Researcher: The target is a DUF4160 domain-containing protein from Spirochaetales, possibly one domain of it: MPQIFSIGGYVIYFWSDEGEPKEPVHVHVAQGKPQKNGTKIWITKSMHCIVAHNKSKIPMHILNDIMSVIEIRAPYICSEWQKHFEGISFYC

The starting nanobody is: EVQLQASGGGLVQAGGSLRLSCAASGRTSSILMMAWFRQAPGKEREFVTAIFVRTGLASYTDSVKGRFTISRDNAKNTVYLEMNSLKPEDTAVYYCATIYYGEAGGKTIEDAFQYWGQGTQVTVSS

This is the structural model for those sequences.
Amino acid sequence: MPQIFSIGGYVIYFWSDEGEPKEPVHVHVAQGKPQKNGTKIWITKSMHCIVAHNKSKIPMHILNDIMSVIEIRAPYICSEWQKHFEGISFYC
Amino acid sequence: EVQLQASGGGLVQAGGSLRLSCAASGRTSSILMMAWFRQAPGKEREFVTAIFVRTGLASYTDSVKGRFTISRDNAKNTVYLEMNSLKPEDTAVYYCATIYYGEAGGKTIEDAFQYWGQGTQVTVSS
Repeated sequence: MPQIFSIGGYVIYFWSDEGEPKEPVHVHVAQGKPQKNGTKIWITKSMHCIVAHNKSKIPMHILNDIMSVIEIRAPYICSEWQKHFEGISFYC
Repeated sequence: EVQLQASGGGLVQAGGSLRLSCAASGRTSSILMMAWFRQAPGKEREFVTAIFVRTGLASYTDSVKGRFTISRDNAKNTVYLEMNSLKPEDTAVYYCATIYYGEAGGKTIEDAFQYWGQGTQVTVSS
């Protein structure tokens, strides 16, 4: 089940009930509602964003604004990730 | 630091319209988002709408969609809230607030708004 918040008509989420406990912390971004091909964003140890892929083709100027909010919210997101997956690692 | 000046409130009959303004001064170049919140007597403050200053992308709470429009004038560092088809339930003090790029956030979206203006009263009579 997704853990979500919304901003600017986009949802930011991670799949809390998938078997992803070994991946570094990340979120997906999709317009409207959670999707399989949601844009994937790594959250780094320094609480910055790296685009893993942009398969949902969000325009970069919009994605940059959204990533700025993700960075502001990153400590909360990481806390929720640790709660759901009982551990956390970072892409870098 | 940014200072936010909200204005444009007043008394209006149900079905009427008002336009609120929020002018930002001081440190305005790092503003990511500007938003409107409202607080009715005896209720918690609630999110109404927000706009990304750079892109103009806007978000609205469900109860105001189709009736309220947020817009920006970046030359004046001002956002506007055009409120149409007003209802008595819209009666509240309306606050504007900002999020800056790179500033620490909190657990809720409301916690992420670091700087708040004085409110402007909107009263909608039946």

Where does it sit?

Modeller: Mainly on the target's helical stretch from His61 to Tyr76, plus nearby Ile7, Gly8 and Tyr10. The binder's CDR2 lies around target Asp65, and CDR3 around target Ile72 and Arg73. Numbering is sequential along each chain. Every structure and binding outcome here is computed, not measured.

Researcher: Suppose we introduce T55H in CDR2. What happens to binding?

Modeller: Predicted binding stays put, so the starting design stands. Histidine keeps threonine's hydrogen bond to target Asp65, which may be why, though contact with target His61 goes and binder Lys107 loses its hold on target Arg73 and Tyr76.

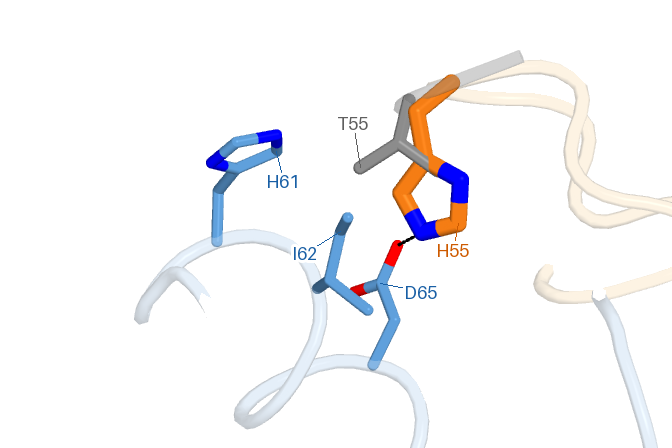
T55H near target His61, Ile62 and Asp65, with the old side chain gray, the new one orange and target residues blue. Throughout, dashed lines are the polar contacts of just the one model drawn; the text follows the consensus of the predictions, so the two can differ.

Researcher: Would you keep the A104R variant or drop it?

Modeller: Keep it; predicted binding improves, making it the best design so far. In CDR3, alanine only grazed target Ile72, while arginine reaches toward target Ser46, Met47, His48 and Glu71. Its charge might suit Glu71, but these faint contacts don't establish a cause.

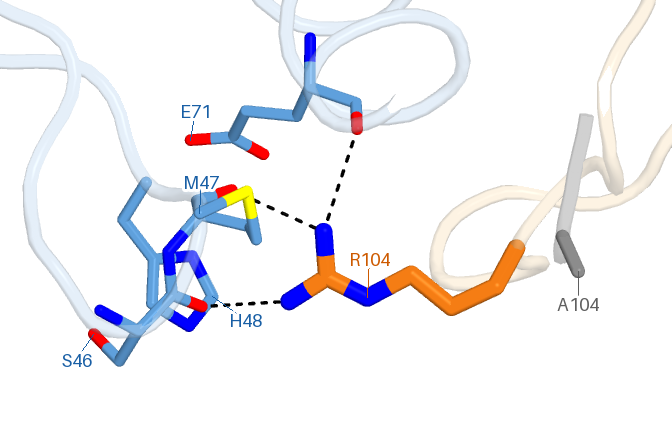
A104R near target Ser46, Met47, His48 and Glu71.

Researcher: Does I109L weaken binding?

Modeller: No, it is predicted to strengthen it, and we carry it forward. This CDR3 residue still rests against target Arg73 and now also meets target Val69. Leucine branches farther from the backbone, which may help it reach that hydrophobic surface.

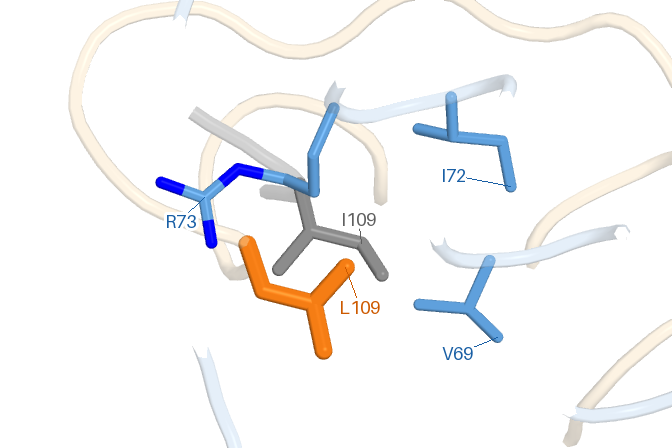
I109L near target Val69, Ile72 and Arg73.

Researcher: Is L57R with S59N, I99D and E103I a gain-of-affinity combination?

Modeller: No, predicted affinity falls sharply, with no reliable binding arrangement. Binder Leu57 lay against target Gly8 and Tyr10, Ser59 against target Ile7, and the other two near target Ile72. Putting charges on these largely nonpolar surfaces may be costly, but no single change can be blamed.

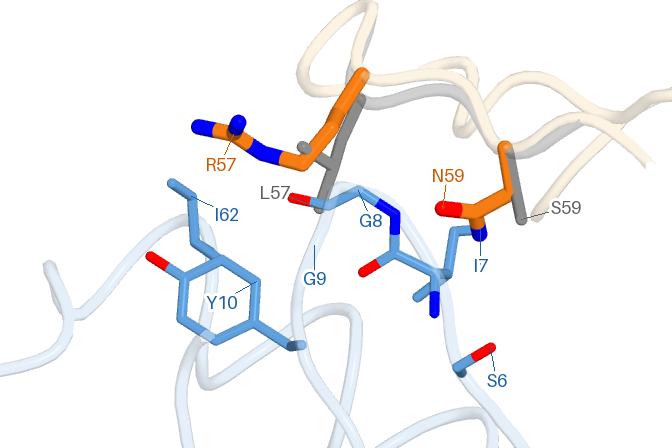
L57R and S59N laid onto the earlier design's pose, near target Ile7, Gly8 and Tyr10.

Researcher: Would A58Y with S59R hurt the binder's grip?

Modeller: Yes, the modelled grip weakens. In CDR2, Tyr58 gains a backbone hydrogen bond with target Gly8, and Arg59 keeps serine's contact with target Ile7. In CDR3, Ile99 gains contact with target Ile72, but Arg104 loses target Pro75 and Leu109 loses target Arg73. The bulkier pair may shift the whole binder.

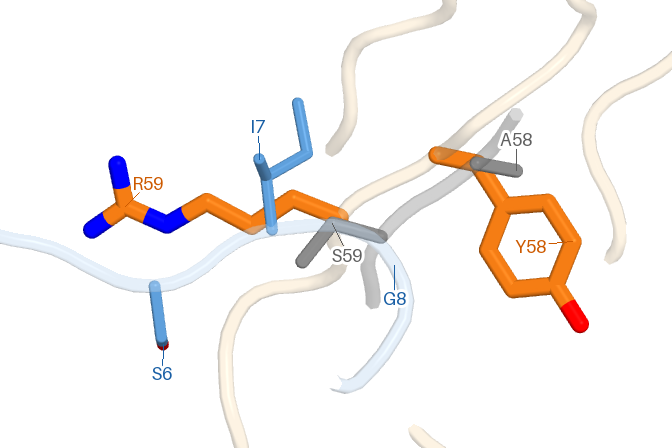
A58Y and S59R near target Ser6, Ile7 and Gly8.

Researcher: Is T55K with G105R an upgrade?

Modeller: No, a large predicted downgrade, with no dependable docking. Binder Thr55 hydrogen-bonded to target Asp65, and Gly105 bonded backbone to backbone with target Ile72. Long, charged side chains may not fit such close approaches, even with an aspartate nearby.

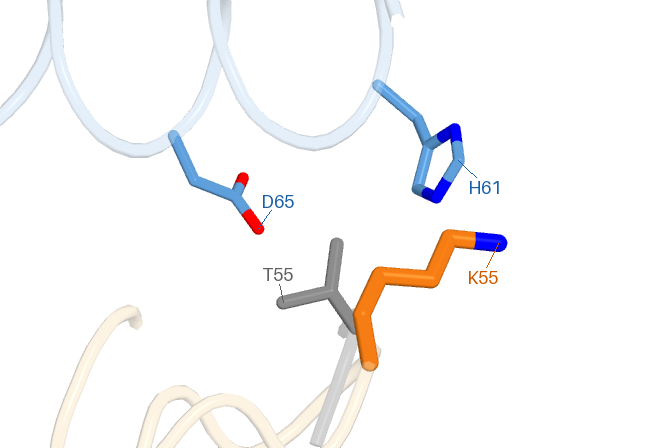
T55K near target His61 and Asp65.

Researcher: What happens to binding with E103Y?

Modeller: Predicted binding decreases. Glutamate and tyrosine both just brush target Ile72 from CDR3, so the ring adds no real packing. The contacts don't explain the loss.

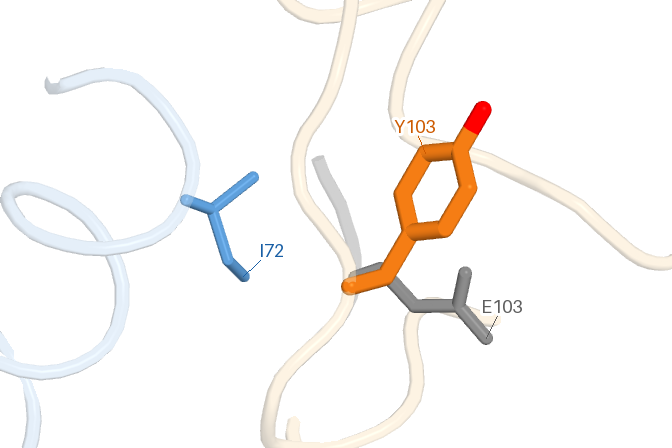
E103Y near target Ile72.

Researcher: Keep or drop the variant with M33E, S59G, I99F and L109G?

Modeller: Drop it; predicted binding suffers badly, and its placement becomes uncertain. Binder Met33, in CDR1, and Ser59 touched target Ile7, Leu109 covered target Val69 and Arg73, and Ile99 skimmed target Ile72. Adding a charge beside Ile7 while stripping two side chains plausibly undermines the packing.

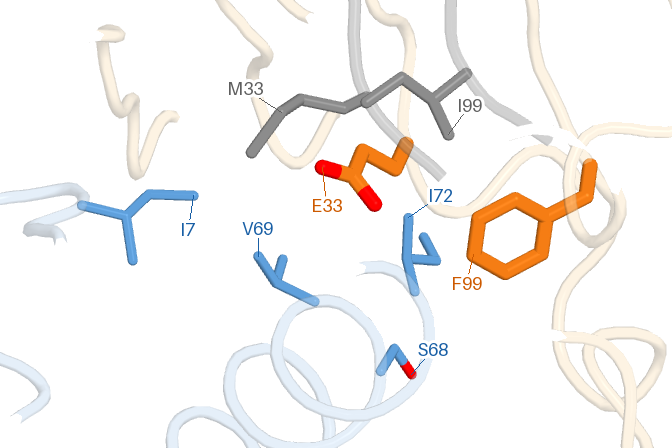
M33E and I99F near target Ile7, Ser68, Val69 and Ile72.

Researcher: Does A58P with G105A weaken binding?

Modeller: No, predicted binding strengthens, and this becomes the best design so far. Binder position 58 still only skims target Gly8, and Ala105 keeps the backbone hydrogen bond with target Ile72. Those contacts don't explain the gain; either change might help by restricting loop flexibility.

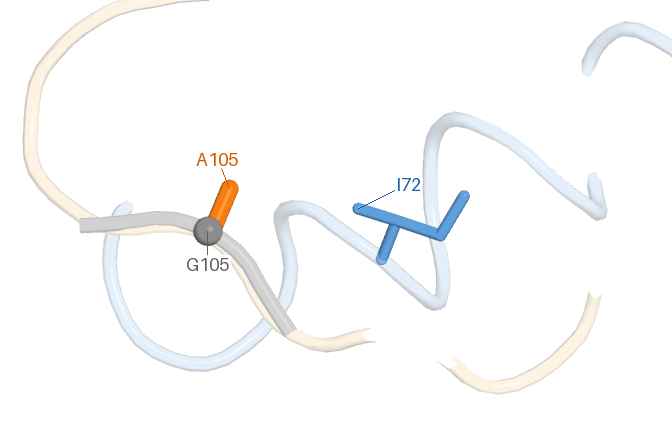
G105A near target Ile72.

Researcher: Does L32F with I99T gain affinity?

Modeller: No, it greatly reduces predicted affinity. In CDR1, Phe32 extends leucine's contact with target Ser68 to Val69 and Ile72, but binder Thr99 gives up Ile72. Binder Met33 also loses target Ile7, and Leu57 loses target Tyr10. The ring may win its contacts by displacing others, though the two changes can't be separated.

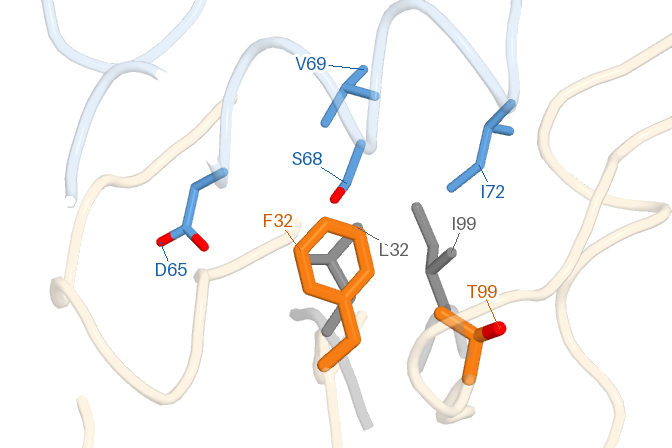
L32F and I99T near target Ser68, Val69 and Ile72.

Researcher: Would L57F, Y100T, Y101K and L109Y together hurt the grip?

Modeller: Yes, severely in the prediction, which finds no trustworthy fit. Binder Leu57 lay on target Gly8 and Tyr10, and Tyr101 on target Ser68, while Tyr100 and Leu109 lightly touched target Ile72 and Arg73, respectively. Losing two rings and adding two elsewhere may reshape the binding surface too much.

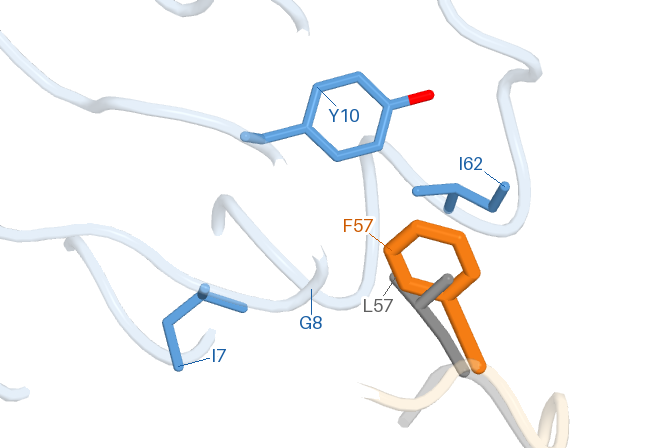
L57F near target Ile7, Gly8, Tyr10 and Ile62.

Researcher: Is R104H an upgrade?

Modeller: No, a predicted downgrade. In the best design so far, binder Arg104 hydrogen-bonds to the backbone of target Glu71 and leans on target Pro75. Histidine keeps the bond but loses Pro75, suggesting that arginine's reach is useful.

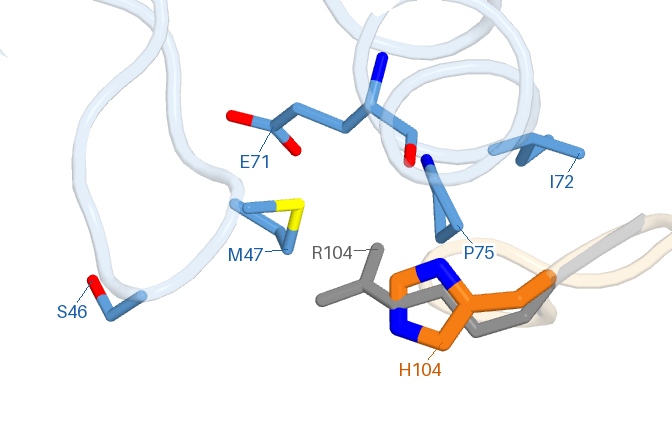
R104H near target Met47, Glu71 and Pro75.

Researcher: Suppose we introduce T55S, I99M, E103V and T108N. What happens?

Modeller: Predicted binding increases, and all four are carried forward. Binder Ser55 keeps target His61 and the Asp65 hydrogen bond, adding a backbone bond to Asp65 and contact with target Ile62, which binder Leu57 now also reaches. Met99 retains target Ile72, and Val103 settles against it where glutamate hardly reached. Asn108 remains marginal near target Arg73, while binder Gly106 gains a backbone bond there. A closer fit at Asp65 and nonpolar cover for Ile72 may both help, but the credit is shared.

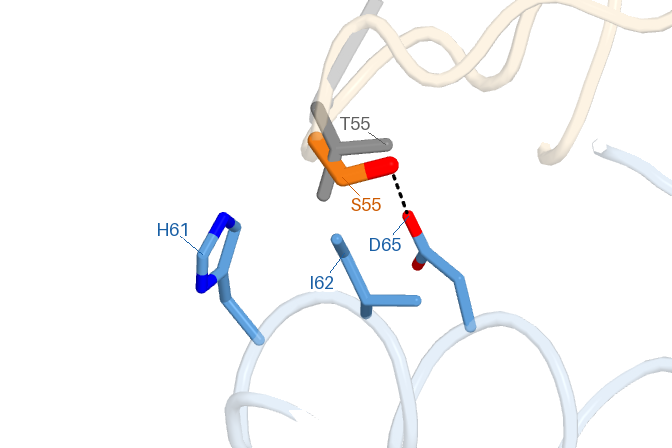
T55S near target His61, Ile62 and Asp65.

Researcher: Keep or drop Q114G?

Modeller: Either way; predicted binding hardly shifts, so Gln114 stays. Neither residue at this CDR3 position makes lasting contact with the target.

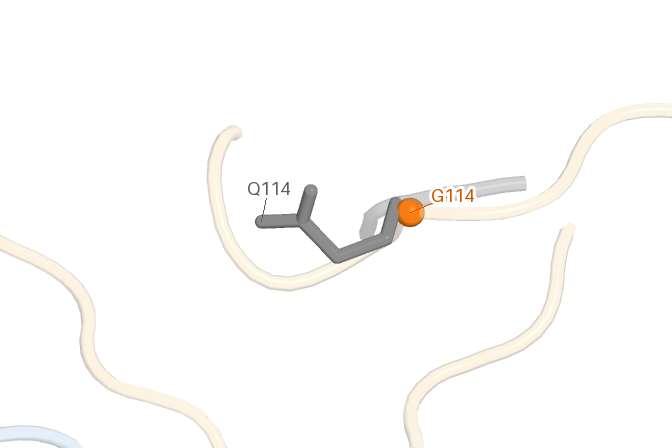
Q114G, with no target residue close enough to be drawn.

Researcher: Does F52Y with G102M weaken binding?

Modeller: Yes, greatly in the prediction. Binder Phe52 spanned target Ile7, Asp65 and Val69; tyrosine keeps only Asp65. Position 102 still just grazes target Ile72, while binder Ser55 loses target His61 and Val103 loses Ile72. The added hydroxyl may suit the hydrophobic patch poorly, though Met102 could contribute.

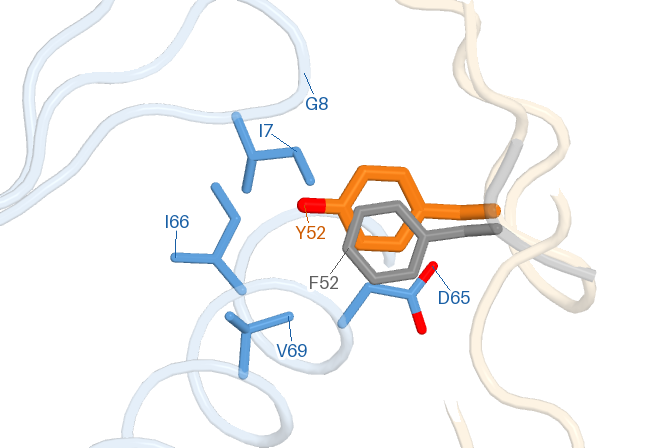
F52Y near target Ile7, Asp65 and Val69.

Researcher: Do F52N, P58S, Y100L and N108W together gain affinity?

Modeller: No, predicted affinity drops steeply, and no convincing complex emerges. Binder positions 58, 100 and 108 were only at the fringes of target Gly8, Ile72 and Arg73. I suspect the small, polar Asn52 can't cover target Ile7 and Val69, but this variant doesn't isolate that.

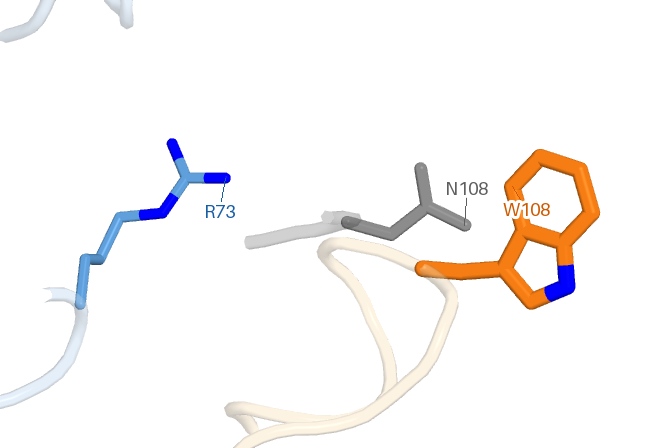
N108W laid onto the earlier design's pose, near target Arg73.

Researcher: Would S55N, Y101Q, G102Y and R104Y hurt the grip?

Modeller: Yes, the modelled grip is much weaker. Binder Asn55 keeps a hydrogen bond to target Asp65 but loses the backbone bond and target His61 and Ile62. Tyr104 touches target Met47, Ile72 and Pro75 but gives up the Glu71 bond, and Tyr102 remains peripheral. Gln101 adds a hydrogen bond to target Ser68, and binder Arg54 gains a salt bridge with Asp65. These gains apparently don't offset the losses, which include binder Leu57 and Val103 leaving target Ile62 and Ile72.

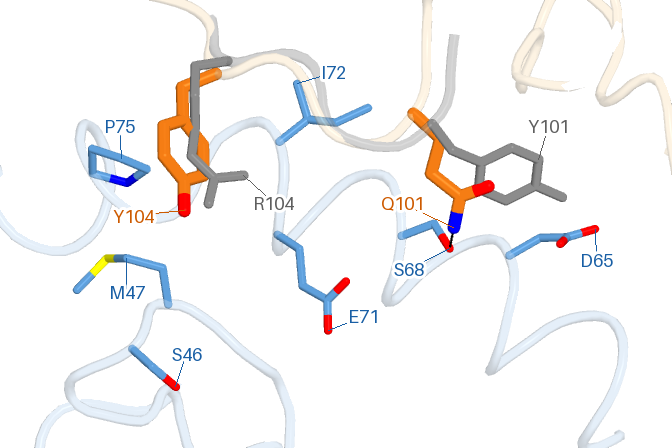
R104Y and Y101Q near target Met47, Ser68, Glu71, Ile72 and Pro75.

Researcher: Is F52R with G106D an upgrade?

Modeller: No, a major predicted downgrade, without a credible bound position. Arg52 puts a charge where phenylalanine covered target Ile7 and Val69. Asp106 replaces a glycine whose backbone bonded to target Arg73, and might distort that loop despite the opposite charges. Either could be responsible.

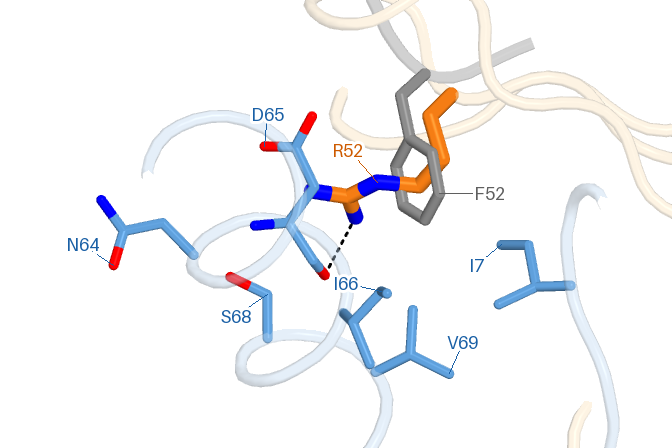
F52R near target Ile7, Asp65 and Val69.

Researcher: Which design is best overall?

Modeller: The one carrying T55S, A58P, I99M, E103V, A104R, G105A, T108N and I109L. Its predicted binding is far better than the start's, with a confidently modelled interface: EVQLQASGGGLVQAGGSLRLSCAASGRTSSILMMAWFRQAPGKEREFVTAIFVRSGLPSYTDSVKGRFTISRDNAKNTVYLEMNSLKPEDTAVYYCATMYYGVRAGKNLEDAFQYWGQGTQVTVSS

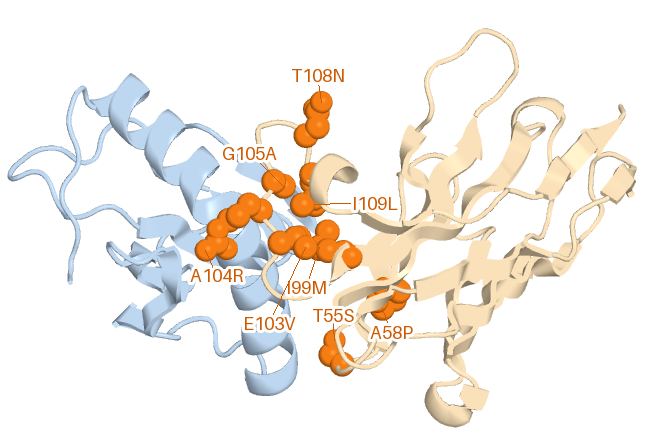
The final complex, with the target pale blue, the binder pale orange and side chains that differ from the start as orange spheres.

Researcher: What does this target want from a binder?

Modeller: The predictions favor nonpolar cover for its hydrophobic patches: binder Met33 and Phe52 on target Ile7, Phe52 also on Val69, Leu57 on Tyr10 and Ile62, and Met99 and Val103 on Ile72. Binder Leu32 and Tyr101 meet target Ser68, and position 109 does better with leucine than isoleucine beside target Arg73.

For polar anchors, they favor a small hydroxyl side chain at binder 55 for target Asp65, Ser59 for the target's Gly8 backbone, and a long Arg104 reaching target Glu71 and Pro75. Small residues at binder 105 and 106, along with Lys107, offer backbone bonds to target Ile72 and Arg73.

They argue against replacing Phe52, adding charge over the hydrophobic patches, or crowding those close backbone contacts, although these warnings come from combined changes.